User: The target is ribosomal subunit interface protein: MNVQIQTVHFDADSKLIDHVNKKIQKLNTFYDRIVSVDVFLKLDNIAHQIKDKIAEIKVRVPRQDLFVKHESKSFEESFDLAFDSLVAQIKKQKEKKFQ

The starting binder is a nanobody: QVQLVESGGGLVQAGGSLRLACIASGRTSSLEMMAWFRQAPGKEREFVAAILTKSPVTYYGESVKGRFTISRDNAKNTVYLQMNRLKPEDTAVYFCAAATKPSIGPHIREKMDFWGQGTQVTVSS

Folding the sequences together gives this model.
Amino acid sequence: MNVQIQTVHFDADSKLIDHVNKKIQKLNTFYDRIVSVDVFLKLDNIAHQIKDKIAEIKVRVPRQDLFVKHESKSFEESFDLAFDSLVAQIKKQKEKKFQ
Amino acid sequence: QVQLVESGGGLVQAGGSLRLACIASGRTSSLEMMAWFRQAPGKEREFVAAILTKSPVTYYGESVKGRFTISRDNAKNTVYLQMNRLKPEDTAVYFCAAATKPSIGPHIREKMDFWGQGTQVTVSS
């Protein structure tokens, strides 16, 4: 499983990077056919926007890509919410596959 | 003390491929990130790619994403840069760098603790 992290308009420190990496490594417990994960952490400089910290997660699996996005006032929160949405999508796909 | 030694540079035609290697020696157990940078004549040193030493997490500069691949061999304390579909604009001195704390973002250059001497890559048309 290949993991990439990209940032836009800010520097991610070791604490944020470690948090993201730990959560992404847990994805294999939900679905073992993940080819790659791309995480994009973006600071949106639109004026007067309080929820300006965006996390996007793209996951490549055989035959399709999964994509989630969330924004909030902190990168950790945005990533955690995006990650929860990703896990929900993976679980929904597994249920569909068994039906 | 950590020492970084680059190898694999040279002359290659546009569209070609080249593989750089960086061997780390000394107190390498403290390293948490290794990276490649490059500097063309008259320009500032720019970020190319980085990899964490403890996990397969990578980070790429926009101009090389999809063409260059960073990888590592932990047993040899070696990091590689596979450069494909080379362009004349890739001509530069390529530097290996390493850090004891990872960082991802536009100021990654200032976060590097150790630097190699560089290896020349020249891409002819």

Where do they meet?

Expert: With each chain numbered sequentially, the binder's CDR2 lies along the target strand from V3 to T7, while CDR3 reaches the target's loop at D11 and A12 and its helix at S14 and I17. All structures and binding effects here are computed estimates, untested by experiment.

User: Binder V57 rests against target V3, I5 and N21, and binder P102 touches target S14, sharing a backbone hydrogen bond. Does V57->I/P102->Y improve predicted recognition?

Expert: No, predicted recognition worsens greatly. Y102 reaches target I17 and D18, but I57 loses V3, and binder I104 loses I5 and T7. The added bulk may displace the loops.

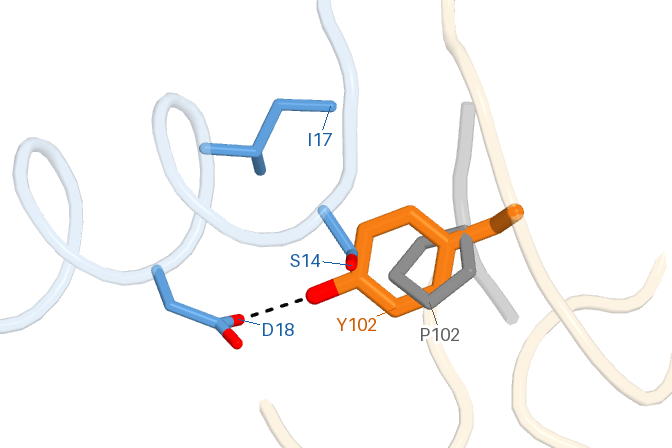
P102->Y beside target S14, I17 and D18, with the old side chain gray, the new one orange and target residues blue. Here and below, any dashes link polar atoms that lie close in one sampled model; the discussion ignores those that don't recur across predictions.

User: Consider S55->T/P106->V. Binder S55 hydrogen-bonds to target N21, and P106 leans on target D11. Does this raise, lower or preserve modelled binding?

Expert: It lowers modelled binding. T55 keeps its bond and adds contact with target Q25, while V106 trades packing for a backbone bond to D11. Binder V57 loses N21, perhaps crowded by the new methyl, though either swap could be responsible.

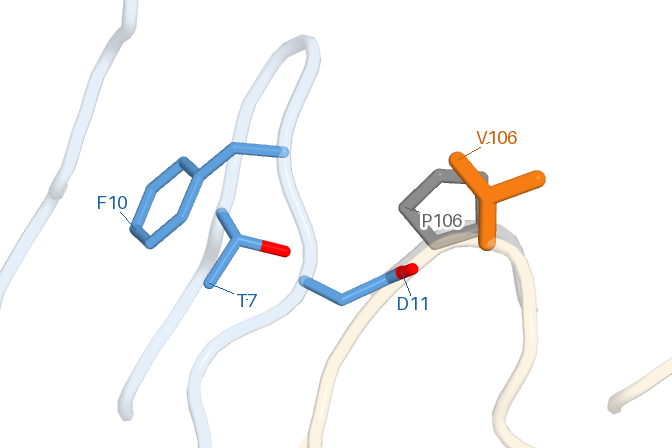
P106->V near target T7, F10 and D11.

User: Binder I104 nestles against target I5, T7 and I17 and bonds to A12, backbone to backbone. G105 grazes target T7, F10 and D11. Would I104->R/G105->N be expected to mature affinity?

Expert: No, predicted affinity erodes sharply, and the variant cannot be placed reliably. A charge probably suits that largely nonpolar patch poorly, and losing glycine may also strain the loop.

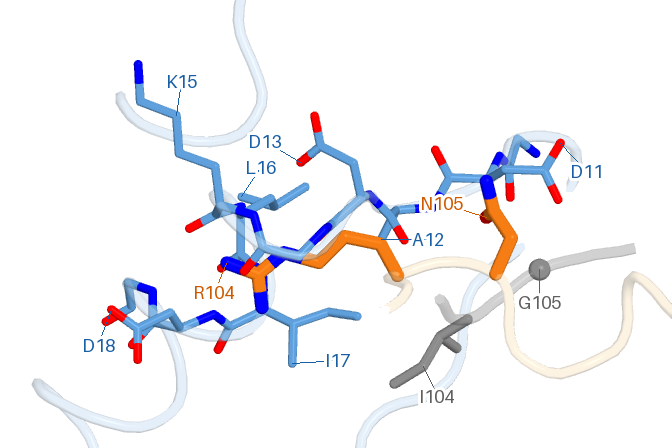
I104->R/G105->N overlaid on the earlier design's pose, beside target F10 through H19.

User: Binder S103 only brushes target A12 and I17. Does S103->V improve predicted recognition?

Expert: Yes, predicted recognition improves, making this the running best. V103 sits against target D11, and binder I104 gains a backbone bond to target T7. A side chain branched near the backbone may steady the loop.

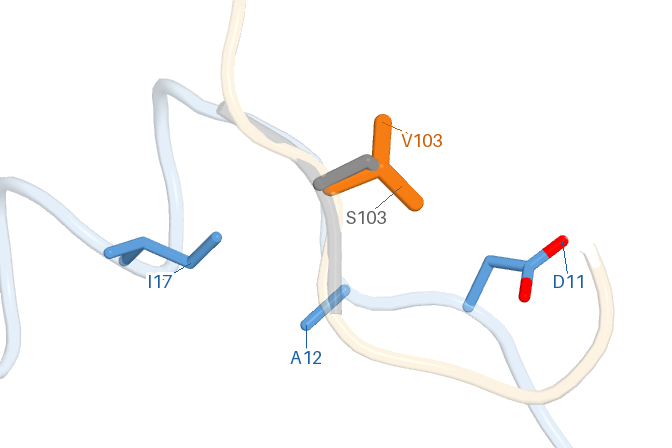
S103->V with target D11, A12 and I17.

User: Consider P102->K/I104->S, replacing the binder residues that meet target S14 and the I5, T7 and I17 patch. Which way does modelled binding move?

Expert: Modelled binding falls steeply, with no dependable pose. Serine is probably too small and polar for the patch, but lysine's share is unknown.

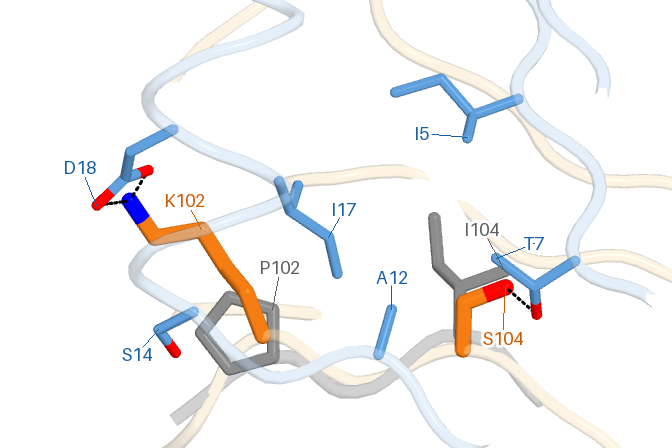
P102->K/I104->S with target I5, T7, S14 and I17.

User: Would I104->T alone, at that same patch, be expected to mature affinity?

Expert: No, predicted affinity erodes severely, and again no trustworthy pose emerges. Threonine keeps the branching but is shorter and polar, suggesting that the binder depends on isoleucine's nonpolar bulk here.

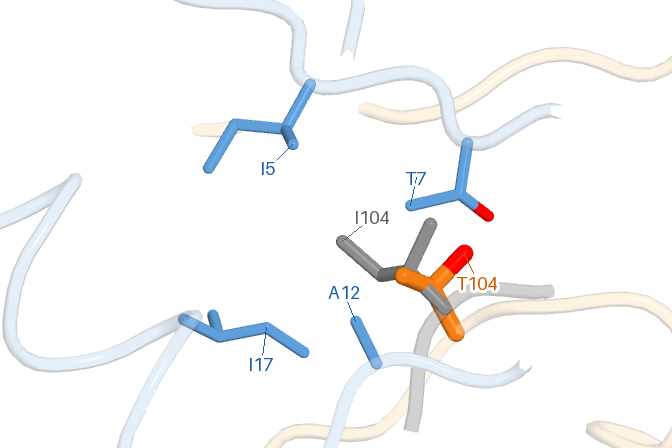
I104->T among target I5, T7, A12 and I17.

User: Binder P102 still meets target S14, and H107 both touches and hydrogen-bonds to target D11. Does P102->A/H107->S improve predicted recognition?

Expert: Yes, predicted recognition improves, and both swaps join the running best. A102 and S107 keep the hydrogen bonds but shed the packing. Binder P56 gains target M1, while S55 loses its bond to N21, and V57 and T58 each lose a contact with V3. These contacts do not explain the gain, and neither swap can be credited alone.

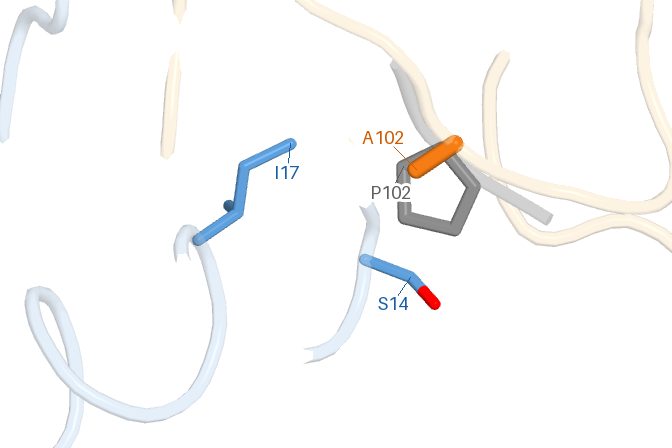
P102->A beside target S14 and I17.

User: Consider E32->A/L52->Y. Binder E32 skims target S14, and L52 skims target I17. Is modelled binding raised, lowered or preserved?

Expert: Modelled binding is lowered substantially. A32 makes no lasting contact. Y52 presses on I17, but the backbone bonds from binder A102 to S14 and I104 to T7 vanish. The ring may wedge CDR3 away.

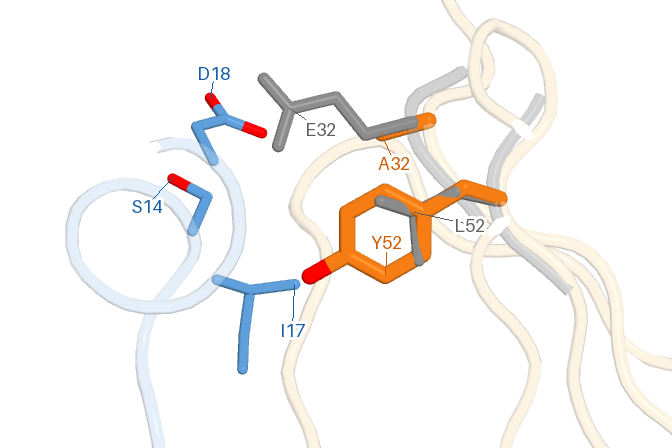
E32->A/L52->Y near target S14, I17 and D18.

User: Binder S29 has no persistent target contact, and V103 sits against target D11. Would S29->F/V103->T be expected to mature affinity?

Expert: No, predicted affinity stays about flat, so neither swap is kept. F29 is likewise unengaged, and T103 still touches D11, probably because threonine is shaped like valine.

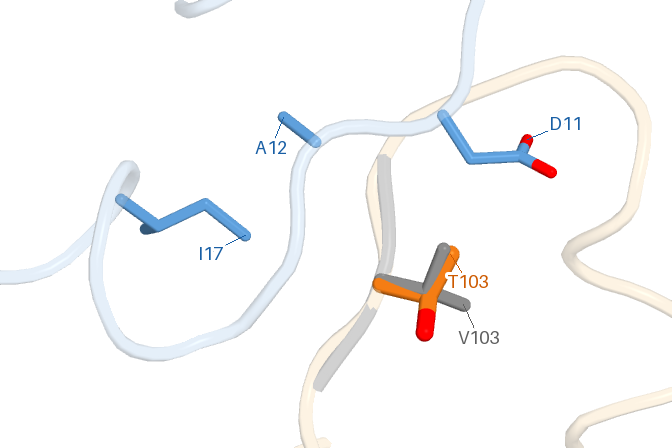
V103->T with target D11, A12 and I17.

User: Does V103->T/E110->S improve predicted recognition? It changes the same D11 neighbor, plus binder E110, which has no stable target contact.

Expert: No, predicted recognition is essentially unaffected, and the running best stands. T103 again meets D11, and S110 stays uninvolved. Shape seems to matter more than polarity at 103.

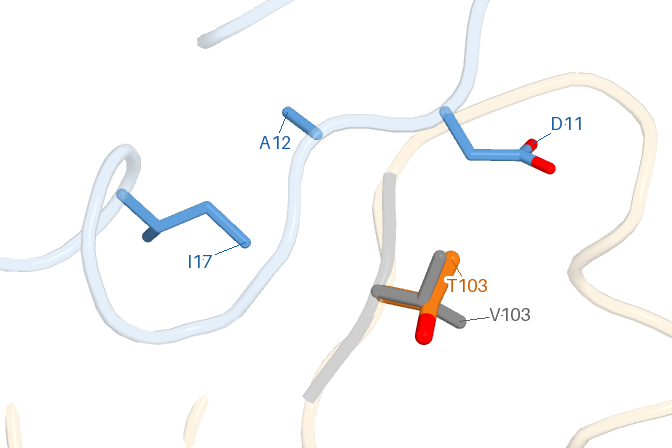
V103->T beside target D11, A12 and I17.

User: Consider P56->D/I104->L. Binder P56 touches target M1 and bonds to V3's backbone, while I104 fills its patch and bonds to target T7 and A12. What happens to modelled binding?

Expert: Modelled binding drops heavily. D56 loses M1 and the V3 bond. L104 retains I5, I17 and A12 but loses T7, and new contacts from binder L52 to I17 and Y59 to T7 do not compensate. Isoleucine's exact shape may matter, although the aspartate could share the blame.

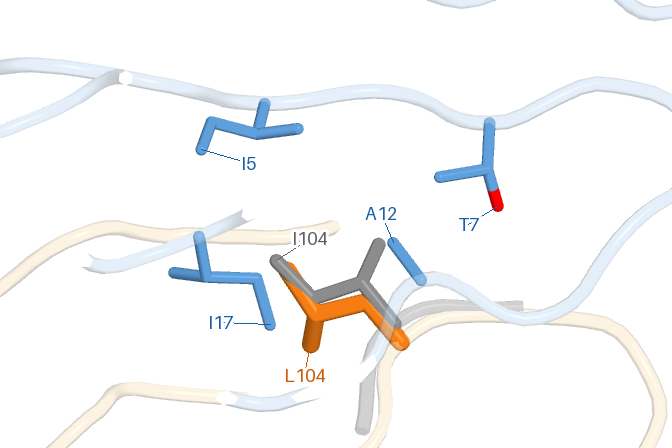
I104->L among target I5, T7, A12 and I17.

User: Binder S55 now hardly reaches target N21, and S107 hydrogen-bonds to target D11. Would S55->A/S107->T be expected to mature affinity?

Expert: Yes, predicted affinity matures, and this becomes the running best. A55 remains marginal. T107 keeps the bonds and adds packing on D11, and binder K111 forms a salt bridge with that aspartate. The fuller grip on D11 plausibly explains the gain, though the swaps are not separated.

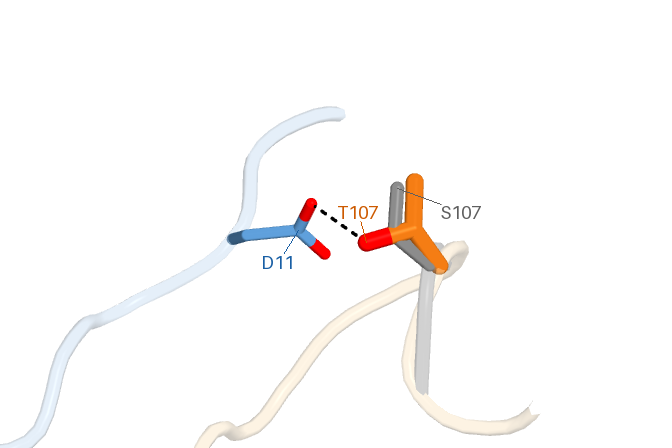
S107->T beside target D11.

User: Binder P56 holds target M1 and V3, and Y59 lies against target Q6. Does P56->K/Y59->R improve predicted recognition?

Expert: No, predicted recognition worsens. R59 still meets Q6, but K56 only grazes M1 and V3 and loses the backbone bond, as aspartate does. Proline's rigidity may keep CDR2 aligned with the target strand.

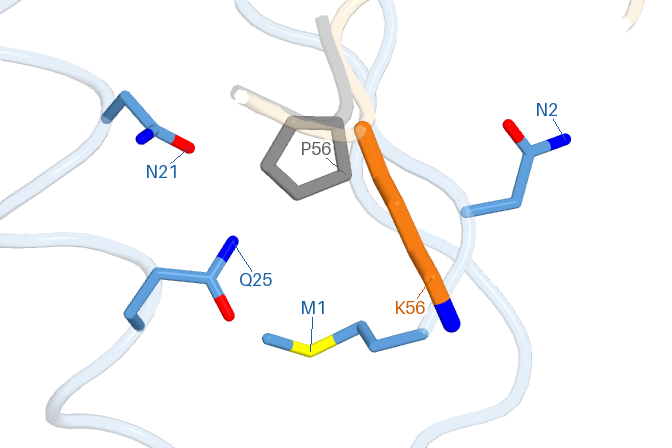
P56->K near target M1, N2, N21 and Q25.

User: Consider Y59->V/T107->E, changing the binder's partners for target Q6 and D11. Does modelled binding rise, fall or hold?

Expert: Modelled binding falls. V59 loses Q6 and merely brushes I5. Binder P106 gains contact with D11, but E107 brings a negative charge beside that aspartate, and K111's salt bridge disappears. Repulsion and lost packing probably both contribute.

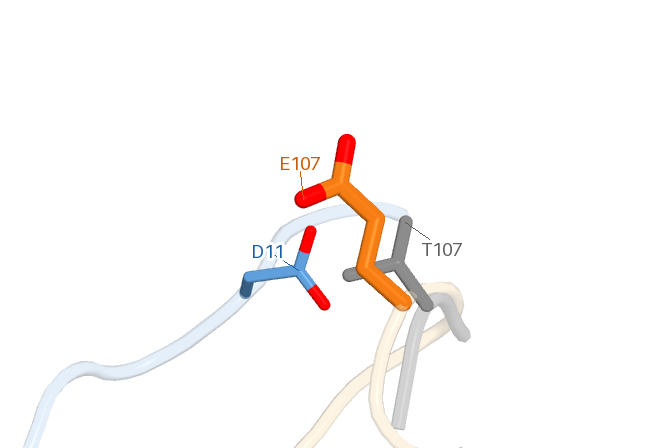
T107->E beside target D11.

User: Binder V57 now rests on target I5 and N21. Would V57->I alone be expected to mature affinity?

Expert: No, predicted affinity erodes. I57 adds target V3, and binder T58 regains a bond to it, while P56 loses M1. The contacts give no clear reason, though the extra carbon may shift CDR2 unfavorably.

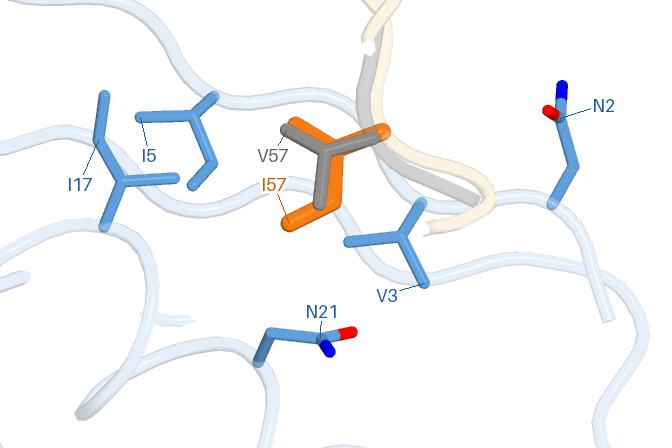
V57->I with target V3, I5, I17 and N21.

User: Binder E32 lightly touches target S14, and Y59 covers target Q6. Does E32->R/Y59->E improve predicted recognition?

Expert: No, predicted recognition worsens. R32 forms a salt bridge with target D18, and binder K65 and A102 gain bonds to Q6 and S14. However, E59 loses Q6, and binder I104 loses its T7 bond. The new polar contacts apparently cannot offset those losses.

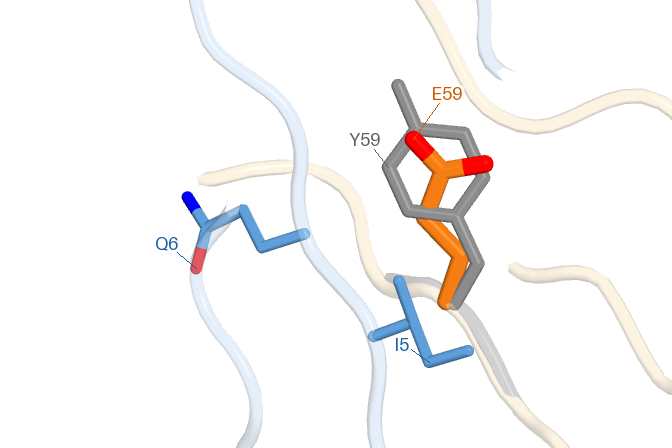
Y59->E near target I5 and Q6.

User: Which design is best overall?

Expert: The one carrying S55->A/P102->A/S103->V/H107->T, which has a confidently modelled interface and is predicted to bind far better than the start: QVQLVESGGGLVQAGGSLRLACIASGRTSSLEMMAWFRQAPGKEREFVAAILTKAPVTYYGESVKGRFTISRDNAKNTVYLQMNRLKPEDTAVYFCAAATKAVIGPTIREKMDFWGQGTQVTVSS

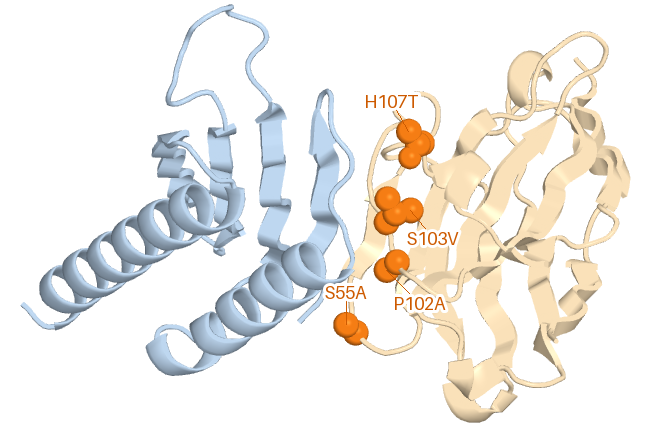
The whole final complex, with the target pale blue, the binder pale orange and side chains that differ from the start as orange spheres.

User: What does this target want from a binder?

Expert: The predictions favor isoleucine at binder 104, against target I5, T7 and I17, with backbone bonds to T7 and A12. Every variant replacing it fares far worse, although only threonine is tried alone. Around target D11, they favor valine or threonine at binder 103, a small hydroxyl side chain at 107, and K111 as a charge partner. Alanine suffices at 102, where the backbone holds target S14, and also at 55.

Along the target strand, they favor binder P56 and T58 for backbone pairing, valine over isoleucine at 57, and Y59 and Y60 against target Q6 and Q4. Judging from paired swaps, it seems best to avoid large rings at binder 52 and 102, charges at 56 and 59, and an acid beside target D11. Extra contacts alone do not ensure stronger predicted binding, especially when existing backbone bonds are lost.